Q: The target is a Rad60/SUMO-like domain-containing protein from Kwoniella, possibly just one domain of it, and the binder is an antibody Fv made of a VH and a VL.
Target sequence: MSASDSDSEPELLIEIQPTDGKAQMPFKVLPTTKFSKIFTAYEDRLNVDKGSYKYMYNGARIHRDGDSTPKMSEFKIGRQYVVEANLEQLGG
Starting design, the first parent sequence: VH: EVQLVESGAEVKKPGSSVKVSCKASGGSISSYGFSWVRQAPGQGLEWMGGILPISGTTNYAQKFQGRVTITADRSTSTVYMELSGLRSEDTAVYYCARDNNPFSYIAFDLWGRGTLVTVSS VL: QSVLTQPPSASGTPGQRVTISCSGSSSILNISIFYWYQQLPGTAPKLLIYRNDERPSGVPDRFSGSKSGTSASLAISGLRSEDEADYYCATWDDSLFAVVFGGGTKLTVL

The two are predicted to dock like this:
Amino acid sequence: MSASDSDSEPELLIEIQPTDGKAQMPFKVLPTTKFSKIFTAYEDRLNVDKGSYKYMYNGARIHRDGDSTPKMSEFKIGRQYVVEANLEQLGG
Amino acid sequence: EVQLVESGAEVKKPGSSVKVSCKASGGSISSYGFSWVRQAPGQGLEWMGGILPISGTTNYAQKFQGRVTITADRSTSTVYMELSGLRSEDTAVYYCARDNNPFSYIAFDLWGRGTLVTVSS
Amino acid sequence: QSVLTQPPSASGTPGQRVTISCSGSSSILNISIFYWYQQLPGTAPKLLIYRNDERPSGVPDRFSGSKSGTSASLAISGLRSEDEADYYCATWDDSLFAVVFGGGTKLTVL
Repeated sequence: MSASDSDSEPELLIEIQPTDGKAQMPFKVLPTTKFSKIFTAYEDRLNVDKGSYKYMYNGARIHRDGDSTPKMSEFKIGRQYVVEANLEQLGG
Repeated sequence: EVQLVESGAEVKKPGSSVKVSCKASGGSISSYGFSWVRQAPGQGLEWMGGILPISGTTNYAQKFQGRVTITADRSTSTVYMELSGLRSEDTAVYYCARDNNPFSYIAFDLWGRGTLVTVSS
Repeated sequence: QSVLTQPPSASGTPGQRVTISCSGSSSILNISIFYWYQQLPGTAPKLLIYRNDERPSGVPDRFSGSKSGTSASLAISGLRSEDEADYYCATWDDSLFAVVFGGGTKLTVL
């Protein structure tokens, strides 16, 4: 009953798609949810070091620790977006 | 002051079920993830499972698969844990624990005071 | 397979520095993020260290966390009698698809 569920709450889908071969992961989010919470949850599920990824949408960086939300990036409810997780190549 | 208020202590017979509630004060539970963690007398902490109320997603530790059910009621801001087929080794304090990230049930920044469940033989 | 191993006890005197180790099994791939909890006698656990080295609001800066590979360390400097508690490390174990806790370390302040 996917149509009934989507009618009861605003939702949009953000898929985190890594470029390093790790698992992609979809998130059902509210437009007001901070991206930092999405990225933190992704990183915790993969158990990766803080700062492992740079997040990109349409060639623009979404800062991992910022306060930006999908609403501020004009993501619309009822749509699906892909945010790319690029491995940071900063030397240890 | 934000709190997780758990239901009271219970004494149960072997083979029965228990359902523990955890009422969150201070806002929508959809802003958080929740887990249940138990602690047998004199023992360490044991994760039982978690729920993300925003999506309804649940995950249970393998040890409890088939015996535990975790649910959330957003209208009353309450999370529940039901454990069936109780045995004496299920005697423990059962904690609800909150994650400040609605997509995670891993890092617990707020805990209930615990619910003692005693399974008497 | 052992998941997280902590020493069962640790001790120190007031004012000293104490460390508590948490060793992950080498068979657990990608252990990188650790959490620490303090449990005072008769109370619920409290988050002490978030994601390896961050202190939640209200946690004194004499508590610090660090990690090296699949191991983590909690350090308590300026030890006080109120630090006498059980300390647990935790992580997400992807092979078990579960949160796992270390066995706990009972800290005694002499």
Structures and binding effects alike are computed here, not measured. Residues are numbered sequentially along each chain. The first variant joins VH Asn101→Ser, in CDR-H3, with VL Ser32→Ala in CDR-L1 and VL Trp92→Phe in CDR-L3. How does it fare?

A: It is a far poorer predicted binder, so the parent sequence stays. In the parent, the VH Asn101 side chain hydrogen-bonds to the backbone of target Lys37, VL Ser32 bonds to target Asn47 and Asp49, and VL Trp92 packs on target Arg45. The variant cannot be placed with confidence, so its own contacts are unknown. One likely factor is that alanine has no hydroxyl with which to replace serine's side-chain bonds to Asp49. The three effects cannot be separated.

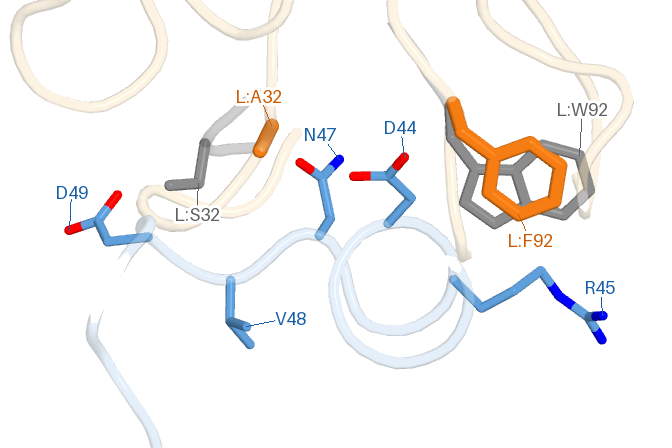
VL Ser32→Ala/Trp92→Phe laid onto the parent's pose, with old side chains gray, new ones orange, and target Asp44, Arg45, Asn47, Val48 and Asp49 blue. Here and below, any dashes link polar atoms that lie close in one sampled model; the text follows the consensus of the predictions, so the two can differ.

Q: Next, VH Asn101→His in CDR-H3 is paired with VL Glu54→Tyr in CDR-L2.

A: The modelled interface deteriorates greatly, and the parent is kept. VL Glu54 forms a salt bridge with target Lys50, while VH Asn101 holds the Lys37 backbone. No reliable placement emerges for the variant. Tyrosine carries no negative charge to pair with Lys50, which may contribute, but the histidine could matter as much.

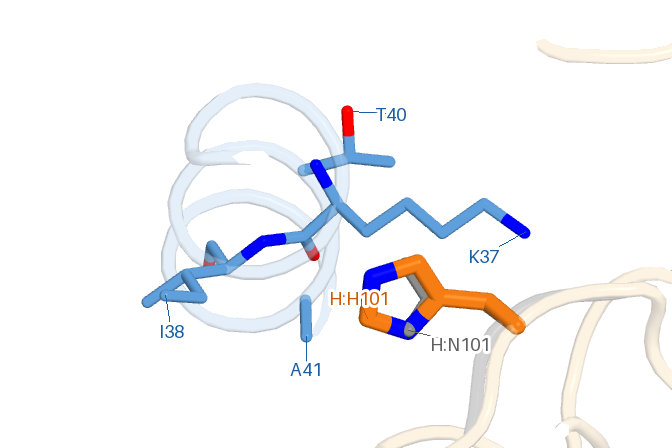
VH Asn101→His laid onto the parent's pose, near target Lys37, Ile38, Thr40 and Ala41.

Q: What about VH Phe103→Arg, in CDR-H3, with VL Tyr50→Leu, in the framework?

A: This variant is predicted to bind far more weakly, and neither substitution is carried forward. VH Phe103 packs against target Phe27, Val29, Thr33, Lys37 and Ile38, whereas VL Tyr50 only grazes Thr40. The model settles on no trustworthy pose. Arginine probably suits this largely greasy patch badly, and its positive charge would sit near that of Lys37.

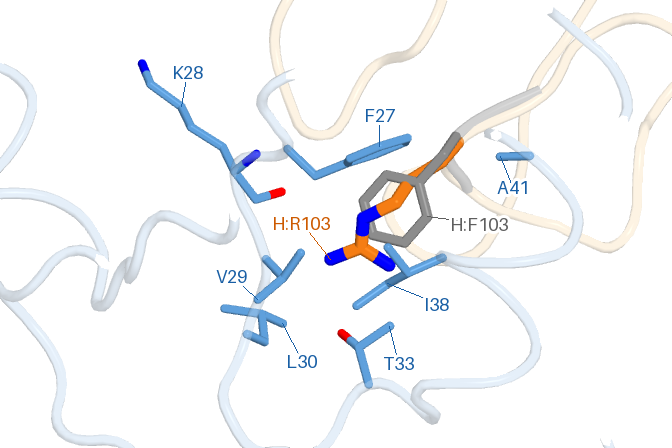
VH Phe103→Arg laid onto the parent's pose, near target Phe27, Lys28, Val29, Leu30, Thr33, Ile38 and Ala41.

Q: Suppose position 103 stays aromatic: VH Asn100→Tyr/Phe103→Trp, both in CDR-H3, plus VL Ile33→Phe in CDR-L1.

A: Again a far poorer predicted binder; the parent stands. VH Asn100 and VL Ile33 each contribute a backbone hydrogen bond, to target Lys37 and Asn47 respectively, and VH Phe103 supplies the packing described above. The variant's pose is too uncertain to read. All three new side chains are larger, so crowding is a reasonable suspicion, though not one the contacts can confirm.

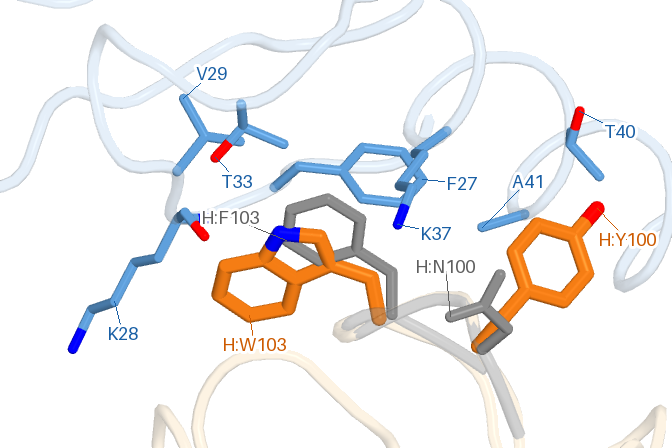
VH Asn100→Tyr/Phe103→Trp laid onto the parent's pose, near target Phe27, Lys28, Val29, Thr33, Lys37, Thr40 and Ala41.

Q: The next variant has VH Ile54→Lys in CDR-H2 and VH Ser104→Asn in CDR-H3.

A: Its modelled interface is much worse, and the parent remains. That is a large drop for two quiet positions: VH Ile54 has only slight contact with target Lys28, and VH Ser104 has no lasting contact at all. With no dependable pose, the cause stays open. A lysine facing Lys28 would put like charges together, which may be part of it.

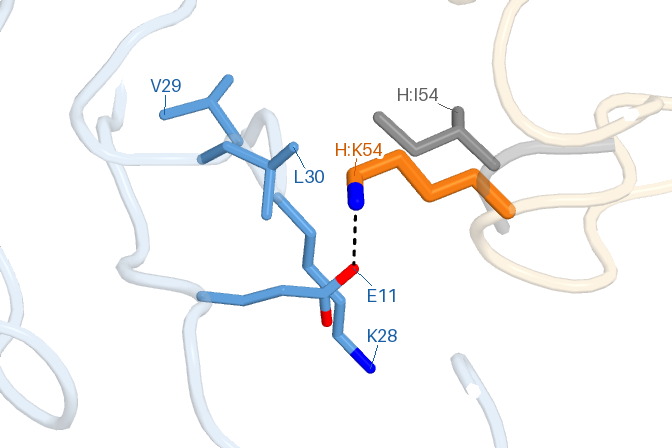
VH Ile54→Lys near target Glu11, Lys28, Val29 and Leu30.

Q: Now two CDR-L1 substitutions together, VL Ile31→Phe/Ile33→Ser.

A: The pair is predicted to bind far more weakly and is dropped. VL Ile31 merely brushes target Asn47, and VL Ile33 bonds to Asn47 through its backbone, which serine also has. The parent's contacts therefore don't explain the size of the loss, and the variant has no confident pose to consult.

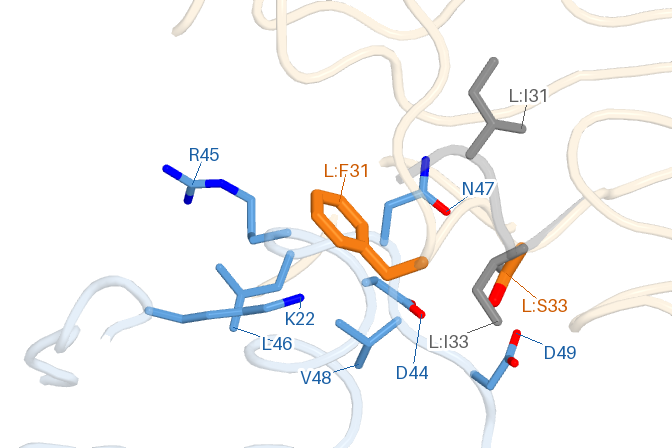
VL Ile31→Phe/Ile33→Ser laid onto the parent's pose, near target Lys22, Asp44, Arg45, Leu46, Asn47, Val48 and Asp49.

Q: And VL Ser32→Glu/Tyr35→Asn, also in CDR-L1?

A: The modelled interface deteriorates sharply, leaving the parent unchanged. VL Ser32 bonds to target Asp49, and VL Tyr35 hydrogen-bonds to target Asp44. Where the variant would sit is unclear. Glutamate beside Asp49 would bring two negative charges together, a plausible source of trouble, though the loss of tyrosine may also count.

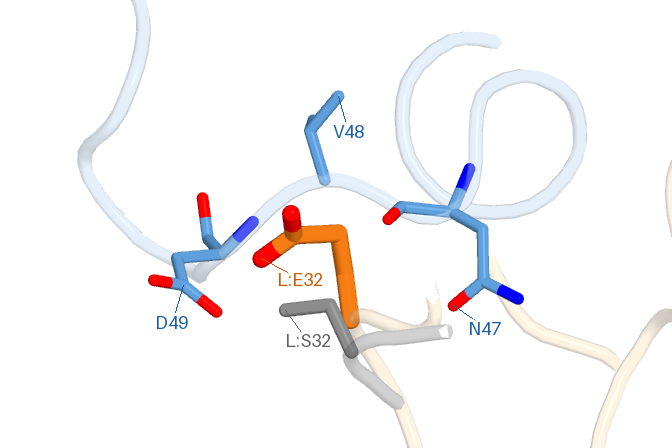
VL Ser32→Glu laid onto the parent's pose, near target Asn47, Val48 and Asp49.

Q: VH Ser104→Ala, in CDR-H3, is combined with VL Trp92→Phe, in CDR-L3.

A: This one is a better predicted binder, and both substitutions enter the parent sequence. The contacts are mixed. The binder shifts on the target: VH Ile54 now packs on target Glu11 and Lys28, and VH Phe103 reaches Ala41. In exchange, VL Phe92 lacks the tryptophan's contacts with Arg45 and Asn47, and VL Ser32 and Ile33 lose bonds to the target. The gain may come from the new VH packing, but the credit cannot be split. Trp92→Phe is evidently tolerable in this pairing, despite its place in the failed first variant.

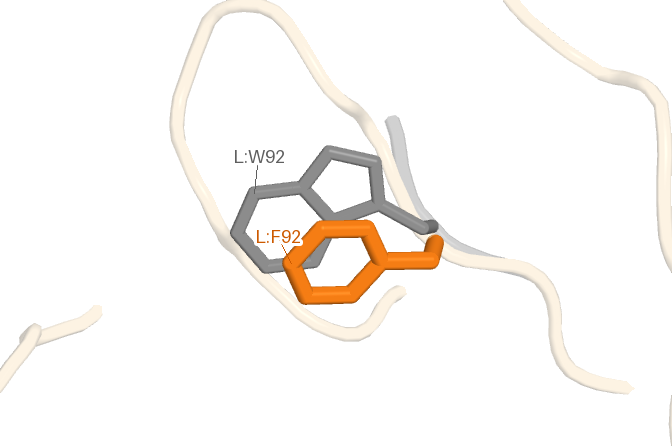
VL Trp92→Phe, with the old binder laid onto the new pose and no target residue close enough to be drawn.

Q: From that parent, VH Ser55→Tyr in CDR-H2 is tried with VH Ala104→Ser, which restores the starting residue in CDR-H3.

A: The variant is predicted to bind more tightly, so both changes are kept. VH Ser55 had no steady contact; Tyr55 packs on target Lys28 and its side chain hydrogen-bonds to that residue's backbone. VH Ser104 only skims Ala41. The pose moves again, with VL Ser32 regaining bonds to Asn47 and Asp49 while VH Ile54 gives up its packing. Tyrosine's size and its hydroxyl probably help, though the serine came with it.

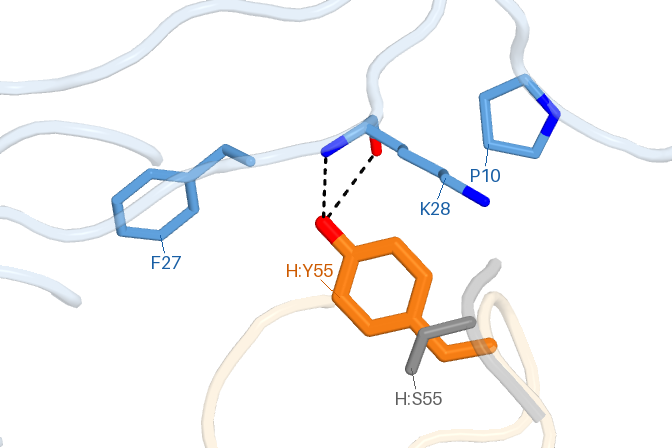
VH Ser55→Tyr near target Pro10, Phe27 and Lys28.

Q: What if VH Tyr55→Lys is joined by VH Asn100→Tyr?

A: The result is a far poorer predicted binder, and Tyr55 and Asn100 both stay. The model offers no firm pose. Lysine at 55 would put a positive charge near target Lys28 in place of an aromatic ring, a likely handicap. Asn100→Tyr has now appeared in two failing variants, each time with company.

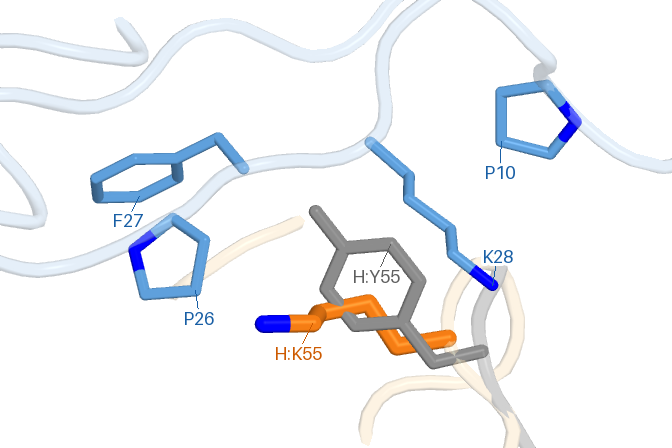
VH Tyr55→Lys laid onto the parent's pose, near target Pro10, Pro26, Phe27 and Lys28.

Q: Next come VH Pro102→Val in CDR-H3 and VL Ser32→Asn in CDR-L1.

A: The modelled interface deteriorates greatly, so neither is adopted, although this time the pose can be read. VL Asn32 keeps bonds to target Asn47 and Asp49 but loses those to the backbone of Val48 and Asp49. Nearby, VL Tyr35 lets go of Asp44. VH Val102 has only a glancing touch on Thr33, as Pro102 had on Lys37. New contacts appear too, including a salt bridge from VH Arg74 to Glu9, so the contacts only partly account for so large a loss.

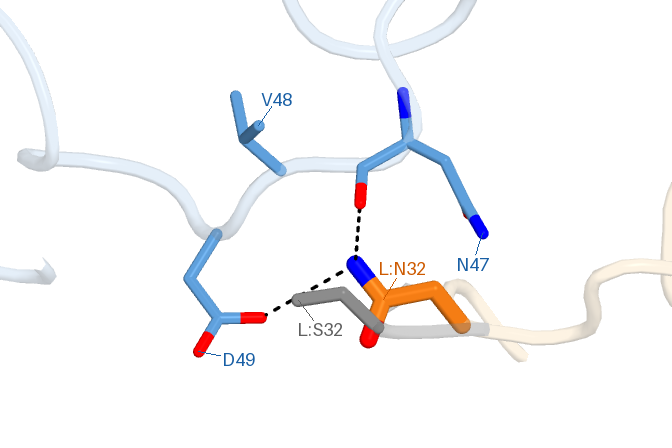
VL Ser32→Asn near target Asn47, Val48 and Asp49.

Q: VH Asn100→Asp, in CDR-H3, goes with VL Asp94→Ser/Phe97→Glu, in CDR-L3.

A: This variant is a better predicted binder, and all three substitutions join the parent. VH Asp100 keeps the backbone bond to target Lys37 and adds a salt bridge to it, a natural match of opposite charges. VL Ser94 hydrogen-bonds to the backbone of Arg45 and Leu46, where Asp94 made only light contact. VL Glu97 gives up the phenylalanine's packing on Arg45, though VH Ile106 now packs there. Which change matters most is not resolved.

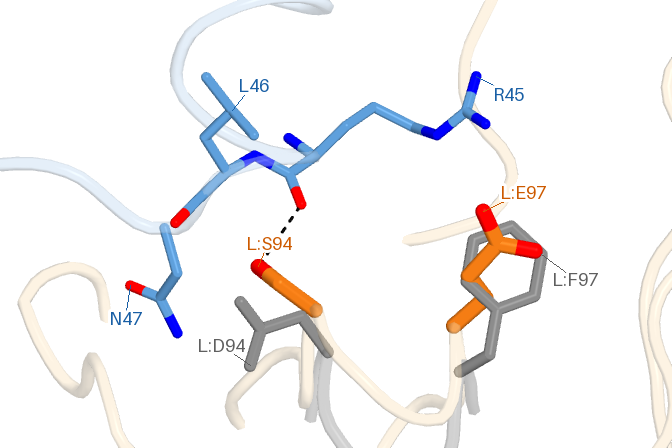
VL Asp94→Ser/Phe97→Glu near target Arg45, Leu46 and Asn47.

Q: On this parent, how does VH Asn101→Ser with VL Glu54→Lys do?

A: It is predicted to bind far more weakly, and the parent holds. VH Ser101 makes only faint contact with target Lys37 and Ala41, and the neighbouring Asp100 loses both its bonds to Lys37. VL Lys54 faces Lys50, so a salt bridge becomes a meeting of like charges, which probably hurts. VH Phe103 gains contacts with Ala41 and Arg45, evidently without making up the difference.

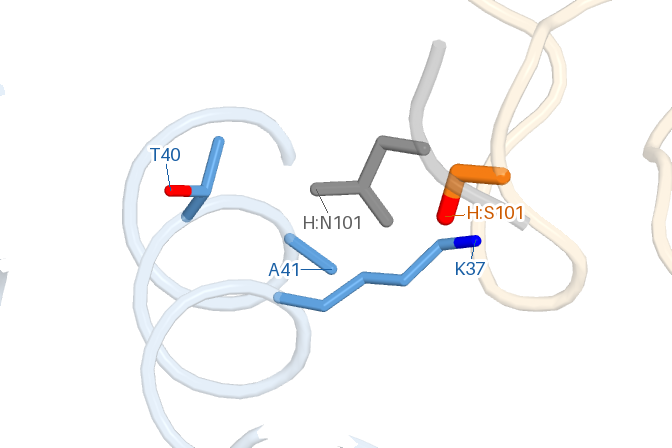
VH Asn101→Ser near target Lys37, Thr40 and Ala41.

Q: Three substitutions follow: VH Tyr55→Thr in CDR-H2, VH Pro102→Met in CDR-H3 and VL Asn30→Ser in CDR-L1.

A: The modelled interface is much worse, and all three are left out. VH Thr55 hardly meets target Lys28, having lost tyrosine's packing and hydrogen bond; its smaller size is a likely reason. VL Ser30 still bonds to Asn47, now through its side chain. VH Asp100's salt bridge to Lys37 also disappears, for reasons that cannot be assigned to one change.

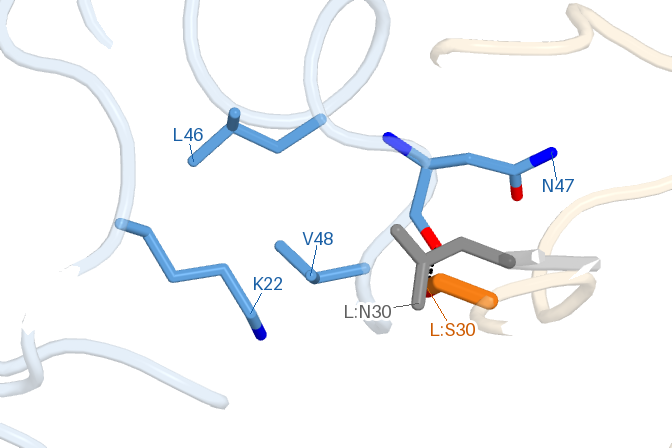
VL Asn30→Ser near target Lys22, Leu46, Asn47 and Val48.

Q: And VH Asn101→Glu, in CDR-H3, with VL Asn30→Met in CDR-L1 and VL Thr91→Leu in CDR-L3?

A: A far poorer predicted binder, so the parent sequence is unchanged. VL Thr91 hydrogen-bonds to target Asn47, which leucine's nonpolar side chain cannot do. That may contribute, but there is no confident pose, and the other two substitutions are equally open to suspicion.

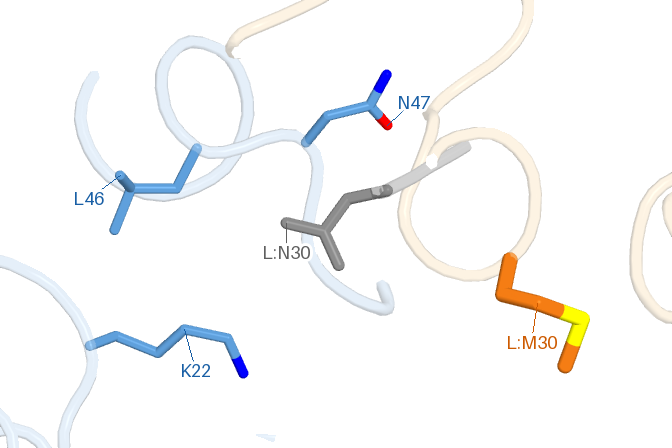
VL Asn30→Met laid onto the parent's pose, near target Lys22, Leu46 and Asn47.

Q: Which design is best overall?

A: It is the parent sequence that survives these last three variants, with VH Ser55→Tyr/Asn100→Asp and VL Trp92→Phe/Asp94→Ser/Phe97→Glu relative to the start. It is predicted to bind far more tightly than the starting design, with a confident modelled interface in which VL Phe92 again packs on target Arg45.
Final design: VH: EVQLVESGAEVKKPGSSVKVSCKASGGSISSYGFSWVRQAPGQGLEWMGGILPIYGTTNYAQKFQGRVTITADRSTSTVYMELSGLRSEDTAVYYCARDDNPFSYIAFDLWGRGTLVTVSS VL: QSVLTQPPSASGTPGQRVTISCSGSSSILNISIFYWYQQLPGTAPKLLIYRNDERPSGVPDRFSGSKSGTSASLAISGLRSEDEADYYCATFDSSLEAVVFGGGTKLTVL

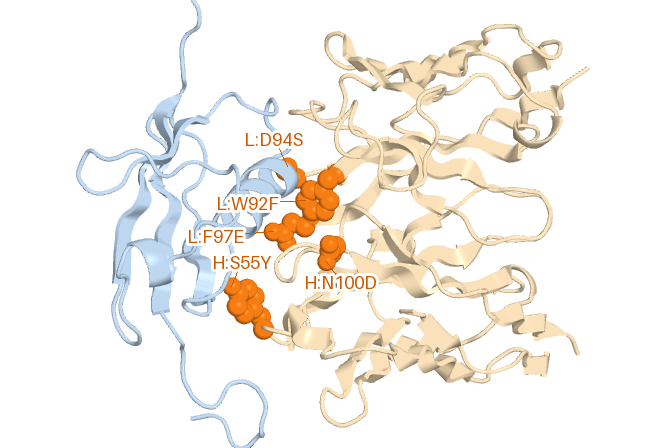
The whole final complex, with the target pale blue, the binder pale orange, and the side chains that differ from the start shown as orange spheres.

Q: What, then, does this target want from a binder?

A: The predictions favor a VH that covers the target's Phe27–Val29 strand and Lys37 helix. Position 103 carries the greasy contact and wants phenylalanine; arginine and tryptophan both sit in failing variants. Position 55 favors tyrosine over lysine or threonine. Position 100 favors aspartate, opposite Lys37, and position 101 asparagine, since serine, histidine and glutamate all appear only in losing combinations.

The VL should grip the loop from Asn47 to Lys50 and the acidic Glu43 and Asp44. Small, polar Ser32 is favored over alanine, glutamate or asparagine. Asn30, Tyr35 and Thr91 are best kept as polar partners, and Ile33 as it is. An acid at 54 suits Lys50, and Arg51, never varied, pairs with Glu43 and Asp44. Phe92 and Ser94 serve the Arg45–Leu46 stretch.

What to avoid is positive charge facing Lys28 or Lys50, negative charge beside Asp49, and the loss of side-chain hydrogen bonds around Asn47. Nearly all these substitutions were tested in company, so each preference is a well-founded suspicion rather than an isolated effect.